Fitting a nanobody to the helices of a Paenibacillus protein

A surface that mixes greasy and charged side chains poses a chemical problem. A binder has to cover the hydrocarbon while offering a new partner to each polar group it takes away from water. Our target, a DUF4157 domain-containing protein from Paenibacillus (possibly just one domain of it), presents such a surface, mostly on helices. The binder is a nanobody, with loops CDR1, CDR2 and CDR3 mounted on a framework.

Target sequence: MQLREVKRLAEQAGVGLDGVKIKIIRDPEMLDVPFAGWANPNGKEIQLYPNAFINEEQLIKTLAHERTHIFQVRIYGHAADDSMLRLFEDGAYGIEDTFWDYFKKKGN

Starting nanobody: QVQLQESGGGLVQAGGSLRLSCAASGSVSDINTAGWYRQAPGKQREFVAISAGRSTAYAGSVKGRFTISRDNAKNTVYLQMNSLEPEDTAVYYCNVIVGDGGYWGQGTQVTVSA

The structures here, and every verdict on whether a mutation helps, hurts or leaves binding alone, come from computation rather than experiment. Residues are numbered sequentially along each chain, not by an antibody scheme. Each trial mutates the nanobody and is compared with the parent sequence, the best design up to that point.

1. Q: What do S55→K and A57→M do together in CDR2? A: The variant ranks about level with the parent sequence, which stays. K55 still lies against target L87 and D90 and reaches R86, but gives up the serine's hydrogen bond to D90. M57 rests on target M84 and L87, which the alanine only grazes, and binder R54 gains a salt bridge and a backbone hydrogen bond to D90. Gains and losses may simply cancel.

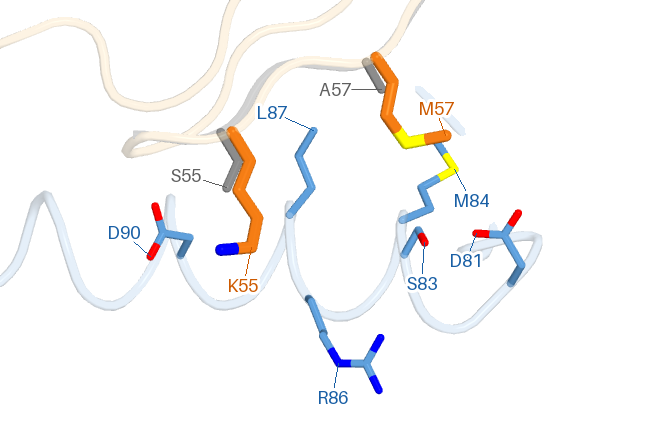
S55→K and A57→M near target M84, R86, L87 and D90, with old side chains in gray, new ones in orange and target residues in blue. Dashes in these pictures mark polar contacts in a single prediction; the text follows the consensus of the predictions, so the two can differ.

2. Q: How does A57→K fare alone in CDR2? A: It ranks higher and joins the parent sequence. Where alanine hardly reaches the target, lysine forms a salt bridge with target D81, hydrogen-bonds to S83 and lays its stem along M84. A hydrocarbon chain with a positive tip seems well matched to a spot where a greasy residue adjoins an acid.

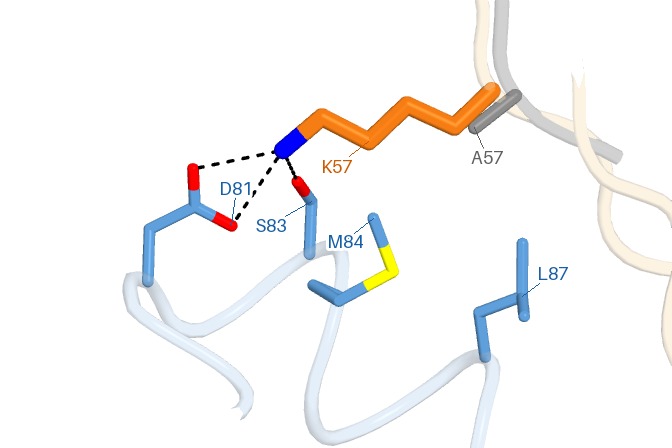
A57→K with target D81, S83, M84 and L87.

3. Q: What about I97→Y and D100→S in CDR3? A: The pair ranks far lower, with no reliably predicted complex, and is dropped. In the parent, I97 nestles against target F71, Q72 and I75, while D100 only skims G14, G16 and R67. A long, rigid tyrosine may not fit the isoleucine's place, though the serine could share the blame.

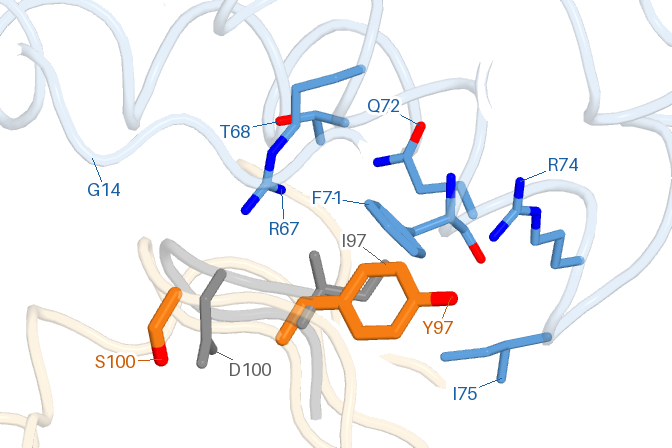
I97→Y and D100→S, overlaid on the parent's pose, near target R67, F71, Q72 and I75.

4. Q: How does CDR1 respond to N32→R and A34→P? A: This variant falls far lower in rank and is discarded, its placement on the target uncertain. N32 normally leans on target I95, and A34 is just within reach of Y76. Arginine brings bulk and charge to a hydrophobic neighbor. Proline restricts the backbone right beside binder G35, which hydrogen-bonds to target Y76. Either could be disruptive.

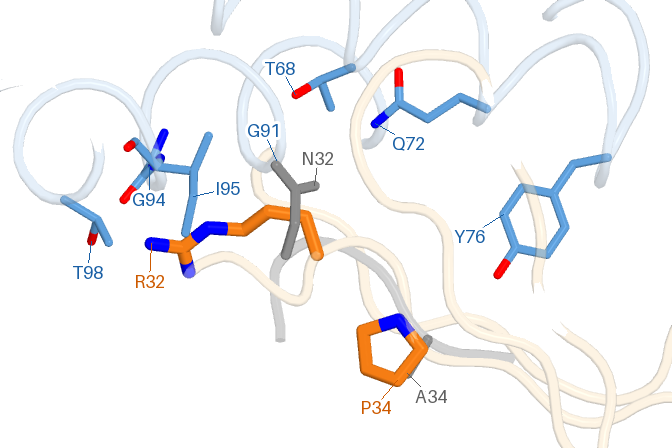
N32→R and A34→P on the parent's pose, with target Q72, Y76 and I95.

5. Q: What comes of D30→E in CDR1 with G53→R in CDR2? A: The ranking is essentially unchanged, so the parent sequence stands. Either acid at position 30 has only a faint contact with target T98. R53 does more than the glycine, adding a salt bridge and a backbone hydrogen bond to target D90 and touching G94. Other small contacts appear, but binder T33 loses its hydrogen bond to target Q72, and binder I97 slips off I75. The new salt bridge may be paid for elsewhere.

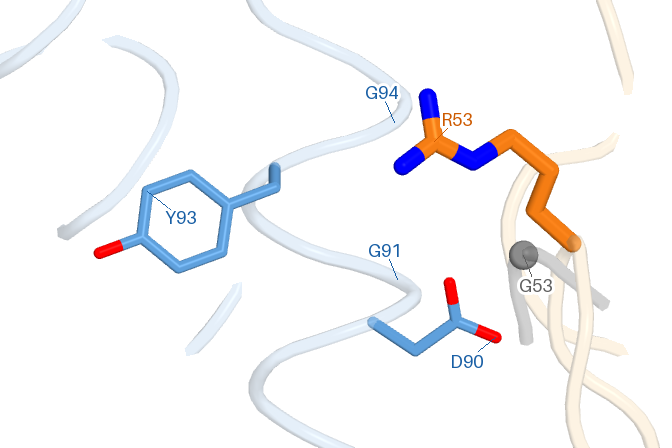
G53→R beside target D90, G91 and G94.

6. Q: What happens with G35→F in CDR1 and I50→N in CDR2? A: The design ranks far lower, yields no dependable pose and is set aside. The parent's G35 backbone hydrogen-bonds to target Y76, and I50 covers target Y76, M84 and L87. A phenyl ring could crowd that close approach, while asparagine puts a polar amide on a greasy patch. The trial cannot separate these effects.

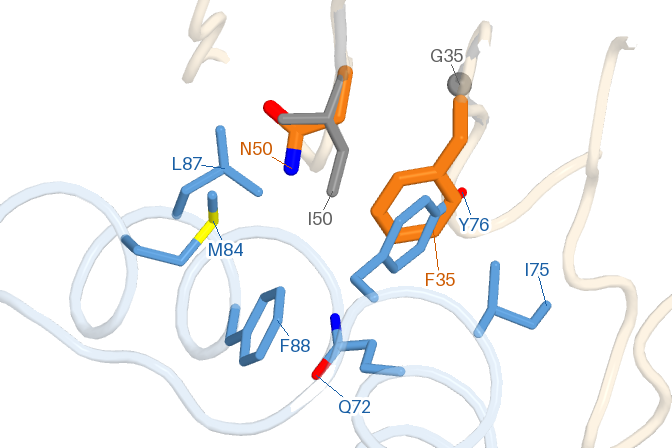
G35→F and I50→N superimposed on the parent's pose, near target Y76, M84 and L87.

7. Q: And the single mutation G102→D in CDR3? A: It ranks far lower and is not kept; the model cannot settle on a binding position. The glycine only brushes target F71 and I75, so there is little contact to lose. More likely, a carboxylate is costly to strip of water beside these hydrophobic side chains.

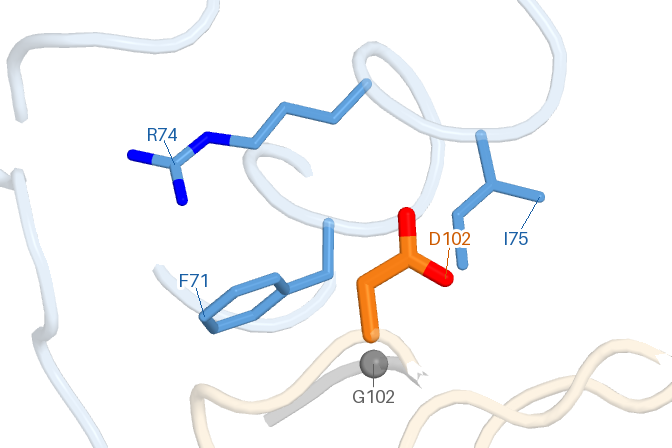
G102→D placed on the parent's pose, with target F71, R74 and I75.

8. Q: Where do A52→I in CDR2 and G102→V in CDR3 leave the design? A: They leave it ranked far lower, without a trustworthy pose, and neither is retained. A52 sits directly against target L87, where isoleucine may find too little room. Valine would suit target F71 and I75 chemically, but branching next to the backbone could strain the loop at position 102. Either mutation might be responsible.

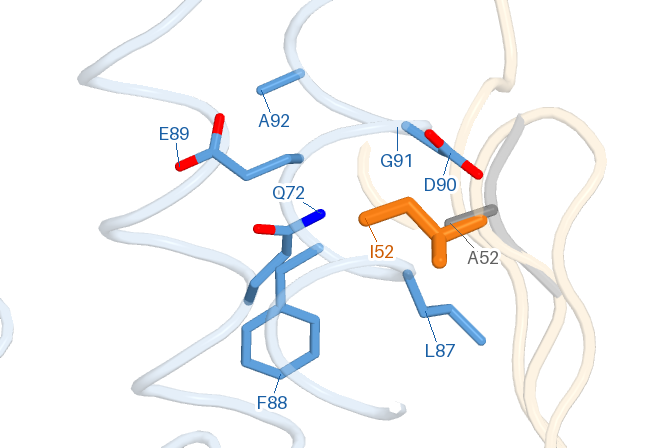
A52→I laid over the parent's pose, among target L87, F88, D90 and G91.

9. Q: What is the effect of S55→T in CDR2? A: The threonine variant ranks lower, so serine stays. T55 keeps the hydrogen bond to target D90 and the contact with L87, but fits less closely against D90. Farther off, binder T33 loses its packing against target Q72, while binder N32 gains contact with G91. The added methyl may nudge the interface, though these small shifts do not clearly explain the drop.

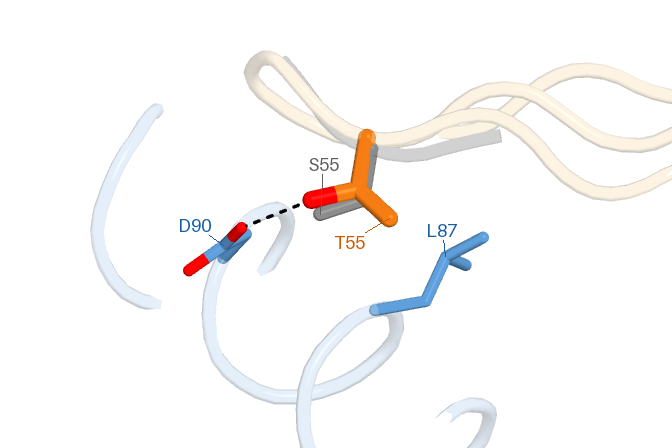
S55→T next to target L87 and D90.

10. Q: How do T33→Y in CDR1 and N95→M in CDR3 turn out? A: Far lower is the ranking, with no convincing complex, and the parent sequence is kept. T33 hydrogen-bonds to target Q72, and N95 hydrogen-bonds to target Y76 while touching I75. Both are compact polar residues with partners already in place. Methionine cannot replace the amide's bond, and tyrosine holds its hydroxyl much farther out than threonine, so both are plausible culprits.

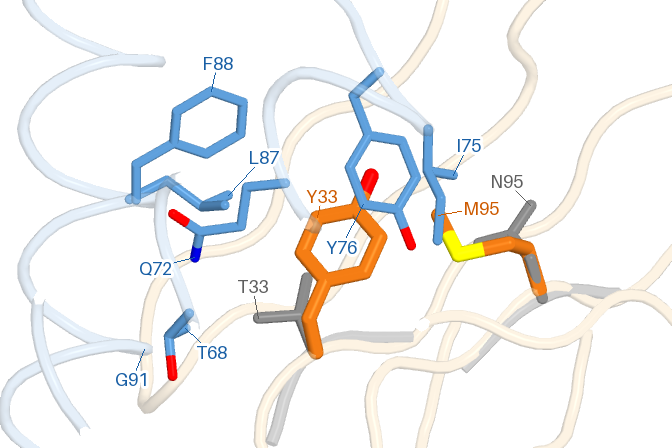
T33→Y and N95→M on the parent's pose, near target Q72, I75 and Y76.

11. Q: What follows from V98→E and G101→I in CDR3? A: The variant ranks far lower and is left behind, with no pose to rely on. V98 hydrogen-bonds to target R67 through its backbone, and G101 lies lightly by R67 and F71. A glutamate near an arginine looks attractive, but the existing bond depends on loop shape. Replacing the valine or the flexible glycine may alter that shape.

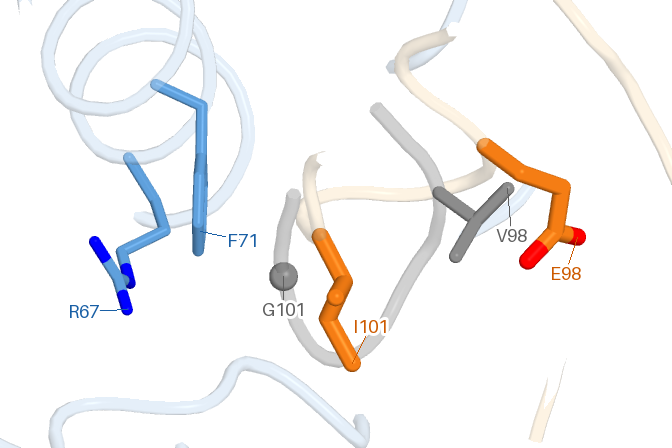
V98→E and G101→I with target R67 and F71.

12. Q: What do G53→N in CDR2 and Y103→H in CDR3 bring? A: This pair ranks higher, and both pass into the parent sequence. N53 hydrogen-bonds to target D90 and rests against D90 and G94, where glycine has little contact. The backbones of binder R54 and S55 also gain hydrogen bonds to D90. H103, like the tyrosine, scarcely meets target I75. The contacts point to a better network around D90, although the asparagine is not tested alone.

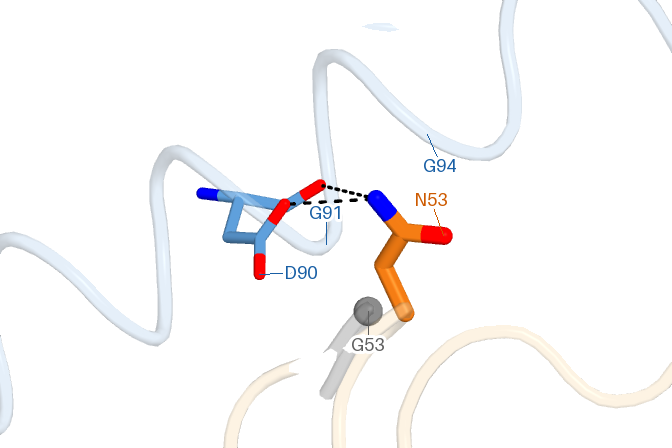
G53→N facing target D90, G91 and G94.

13. Q: How about N53→Y in CDR2 with G101→R in CDR3? A: The result ranks far lower, and neither mutation survives. Y53 spreads over target D90, G91 and G94, bonding to D90 through its backbone. R101 reaches target F71, which the glycine only grazes, but brings its positive charge close to target R67. Binder D100 picks up contacts with target G16 and R67, yet binder V98 and G99 lose their backbone hydrogen bonds to R67, and G99 its bond to G16. Repulsion and a displaced CDR3 are a likely explanation, though tyrosine may contribute.

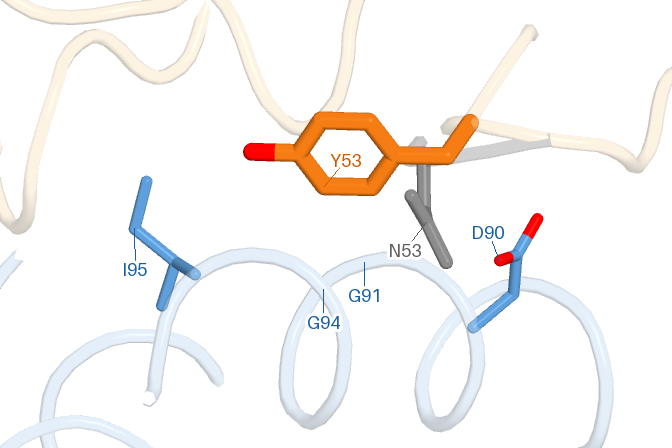
N53→Y with target D90, G91, G94 and I95.

14. Q: What is the verdict on R54→F in CDR2 and G99→D in CDR3? A: They rank far lower, give no credible pose and are dropped. Both original residues work through their backbones, R54 bonding to target D90 and G99 to target G16 and R67. Aspartate may not tolerate the backbone angles or tight approach that glycine allows, and phenylalanine removes a positive charge near D90. Their separate effects are unknown.

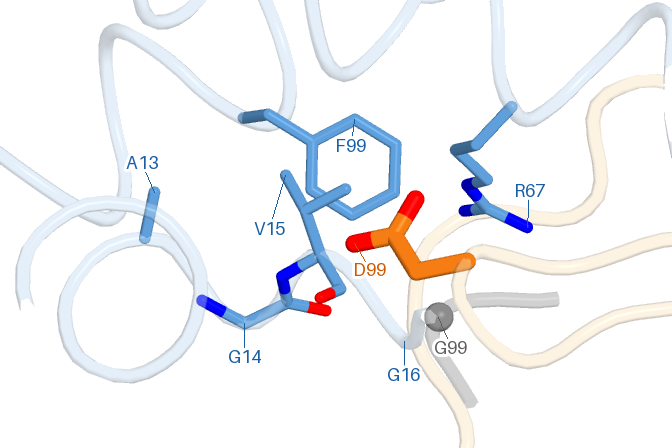
G99→D overlaid on the parent's pose, by target G14, V15, G16 and R67.

15. Q: How do A52→L in CDR2 and V96→L in CDR3 compare with the parent? A: They rank far lower and are not adopted, with the docking left in doubt. V96 has only a glancing contact with target I75, whereas A52 is pressed against target L87. As with isoleucine in trial 8, a larger side chain at 52 accompanies a steep fall. That suggests tight space, but both trials include a second mutation.

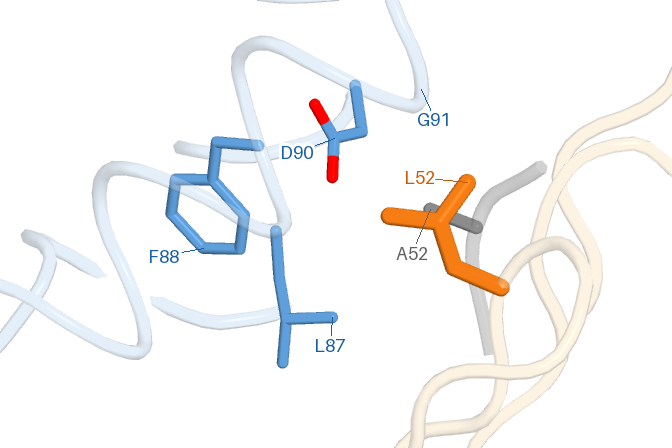
A52→L near target L87, F88, D90 and G91.

16. Q: What happens when I31→L in CDR1 accompanies G102→Y in CDR3? A: The variant ranks higher and becomes the parent sequence. L31 just reaches target I95, where the isoleucine has no steady contact. Y102 lies against target F71, R74 and I75, covering surface that glycine leaves largely open. Binder Y37 also gains a hydrogen bond to the backbone of target I75, binder F47 meets Y76, and binder I50 reaches F88. The ring probably supplies much of the gain, though it is not isolated. Unlike the aspartate and valine tried here, it offers a broad, flat face.

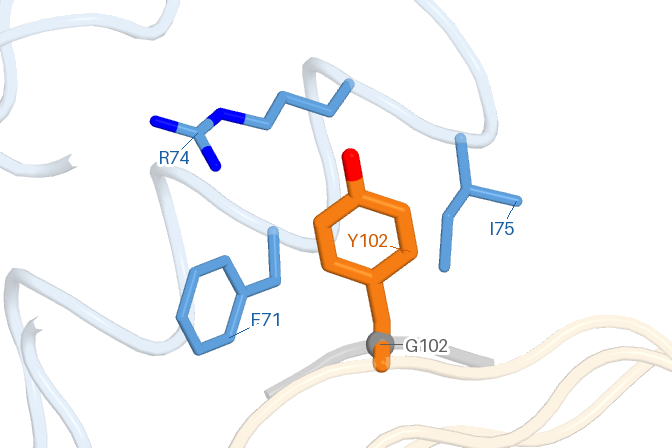
G102→Y alongside target F71, R74 and I75.

17. Q: What do I97→L and V98→D do in CDR3? A: The design ranks far lower, with no well-defined pose, so the parent sequence holds. Leucine matches isoleucine in size but branches differently, which may spoil the fit against target F71, Q72 and I75. Aspartate could instead disturb the backbone bond from position 98 to target R67. This echoes the glutamate of trial 11, although neither acid is tested alone.

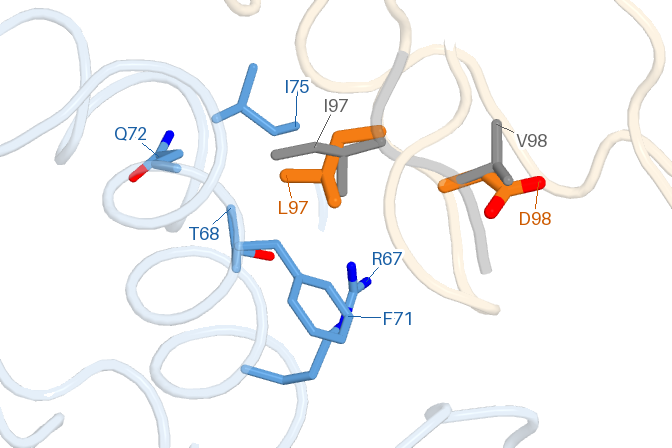
I97→L and V98→D with target R67, F71, Q72 and I75.

The best design overall is the one from trial 16, carrying I31→L, G53→N, A57→K, G102→Y and Y103→H. It ranks far higher than the starting nanobody, and its interface is predicted with confidence.

Final nanobody: QVQLQESGGGLVQAGGSLRLSCAASGSVSDLNTAGWYRQAPGKQREFVAISANRSTKYAGSVKGRFTISRDNAKNTVYLQMNSLEPEDTAVYYCNVIVGDGYHWGQGTQVTVSA

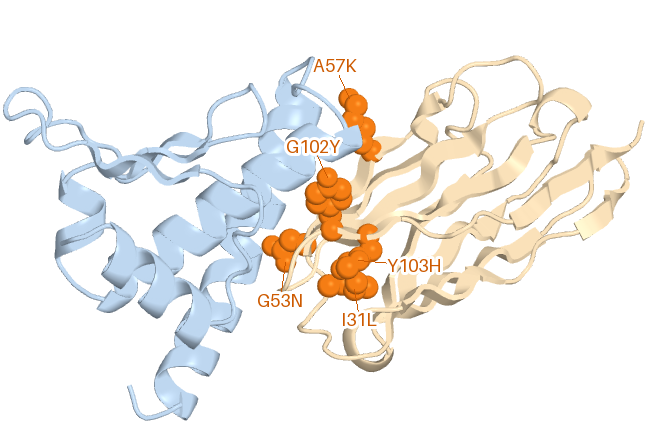
The whole final complex, with the target in pale blue, the nanobody in pale orange and side chains that differ from the start as orange spheres.

So what does this target want? The predictions favor well-fitted cover for its hydrophobic patches. Binder I97 and an aromatic residue at 102 meet target F71 and I75, with W104 alongside. Binder I50 and a small A52 meet the patch around target L87, while framework Y37 and F47 lie against target Y76.

For the polar groups, the predictions favor a long, positive side chain at binder position 57 to reach target D81, and compact hydrogen-bond donors, N53 and S55, around target D90. They retain binder T33 for target Q72, binder G35 and N95 for target Y76, and the V98 and G99 backbone that holds target R67 and G16.

The clearest mutations to avoid, each tested alone, are aspartate at binder position 102 and, less severely, threonine at 55. Paired mutations also argue, less directly, against bulk at 33, 35 or 52, a polar residue at 50, replacing I97, acids at 98 or 99, and a positive charge at 101 beside target R67.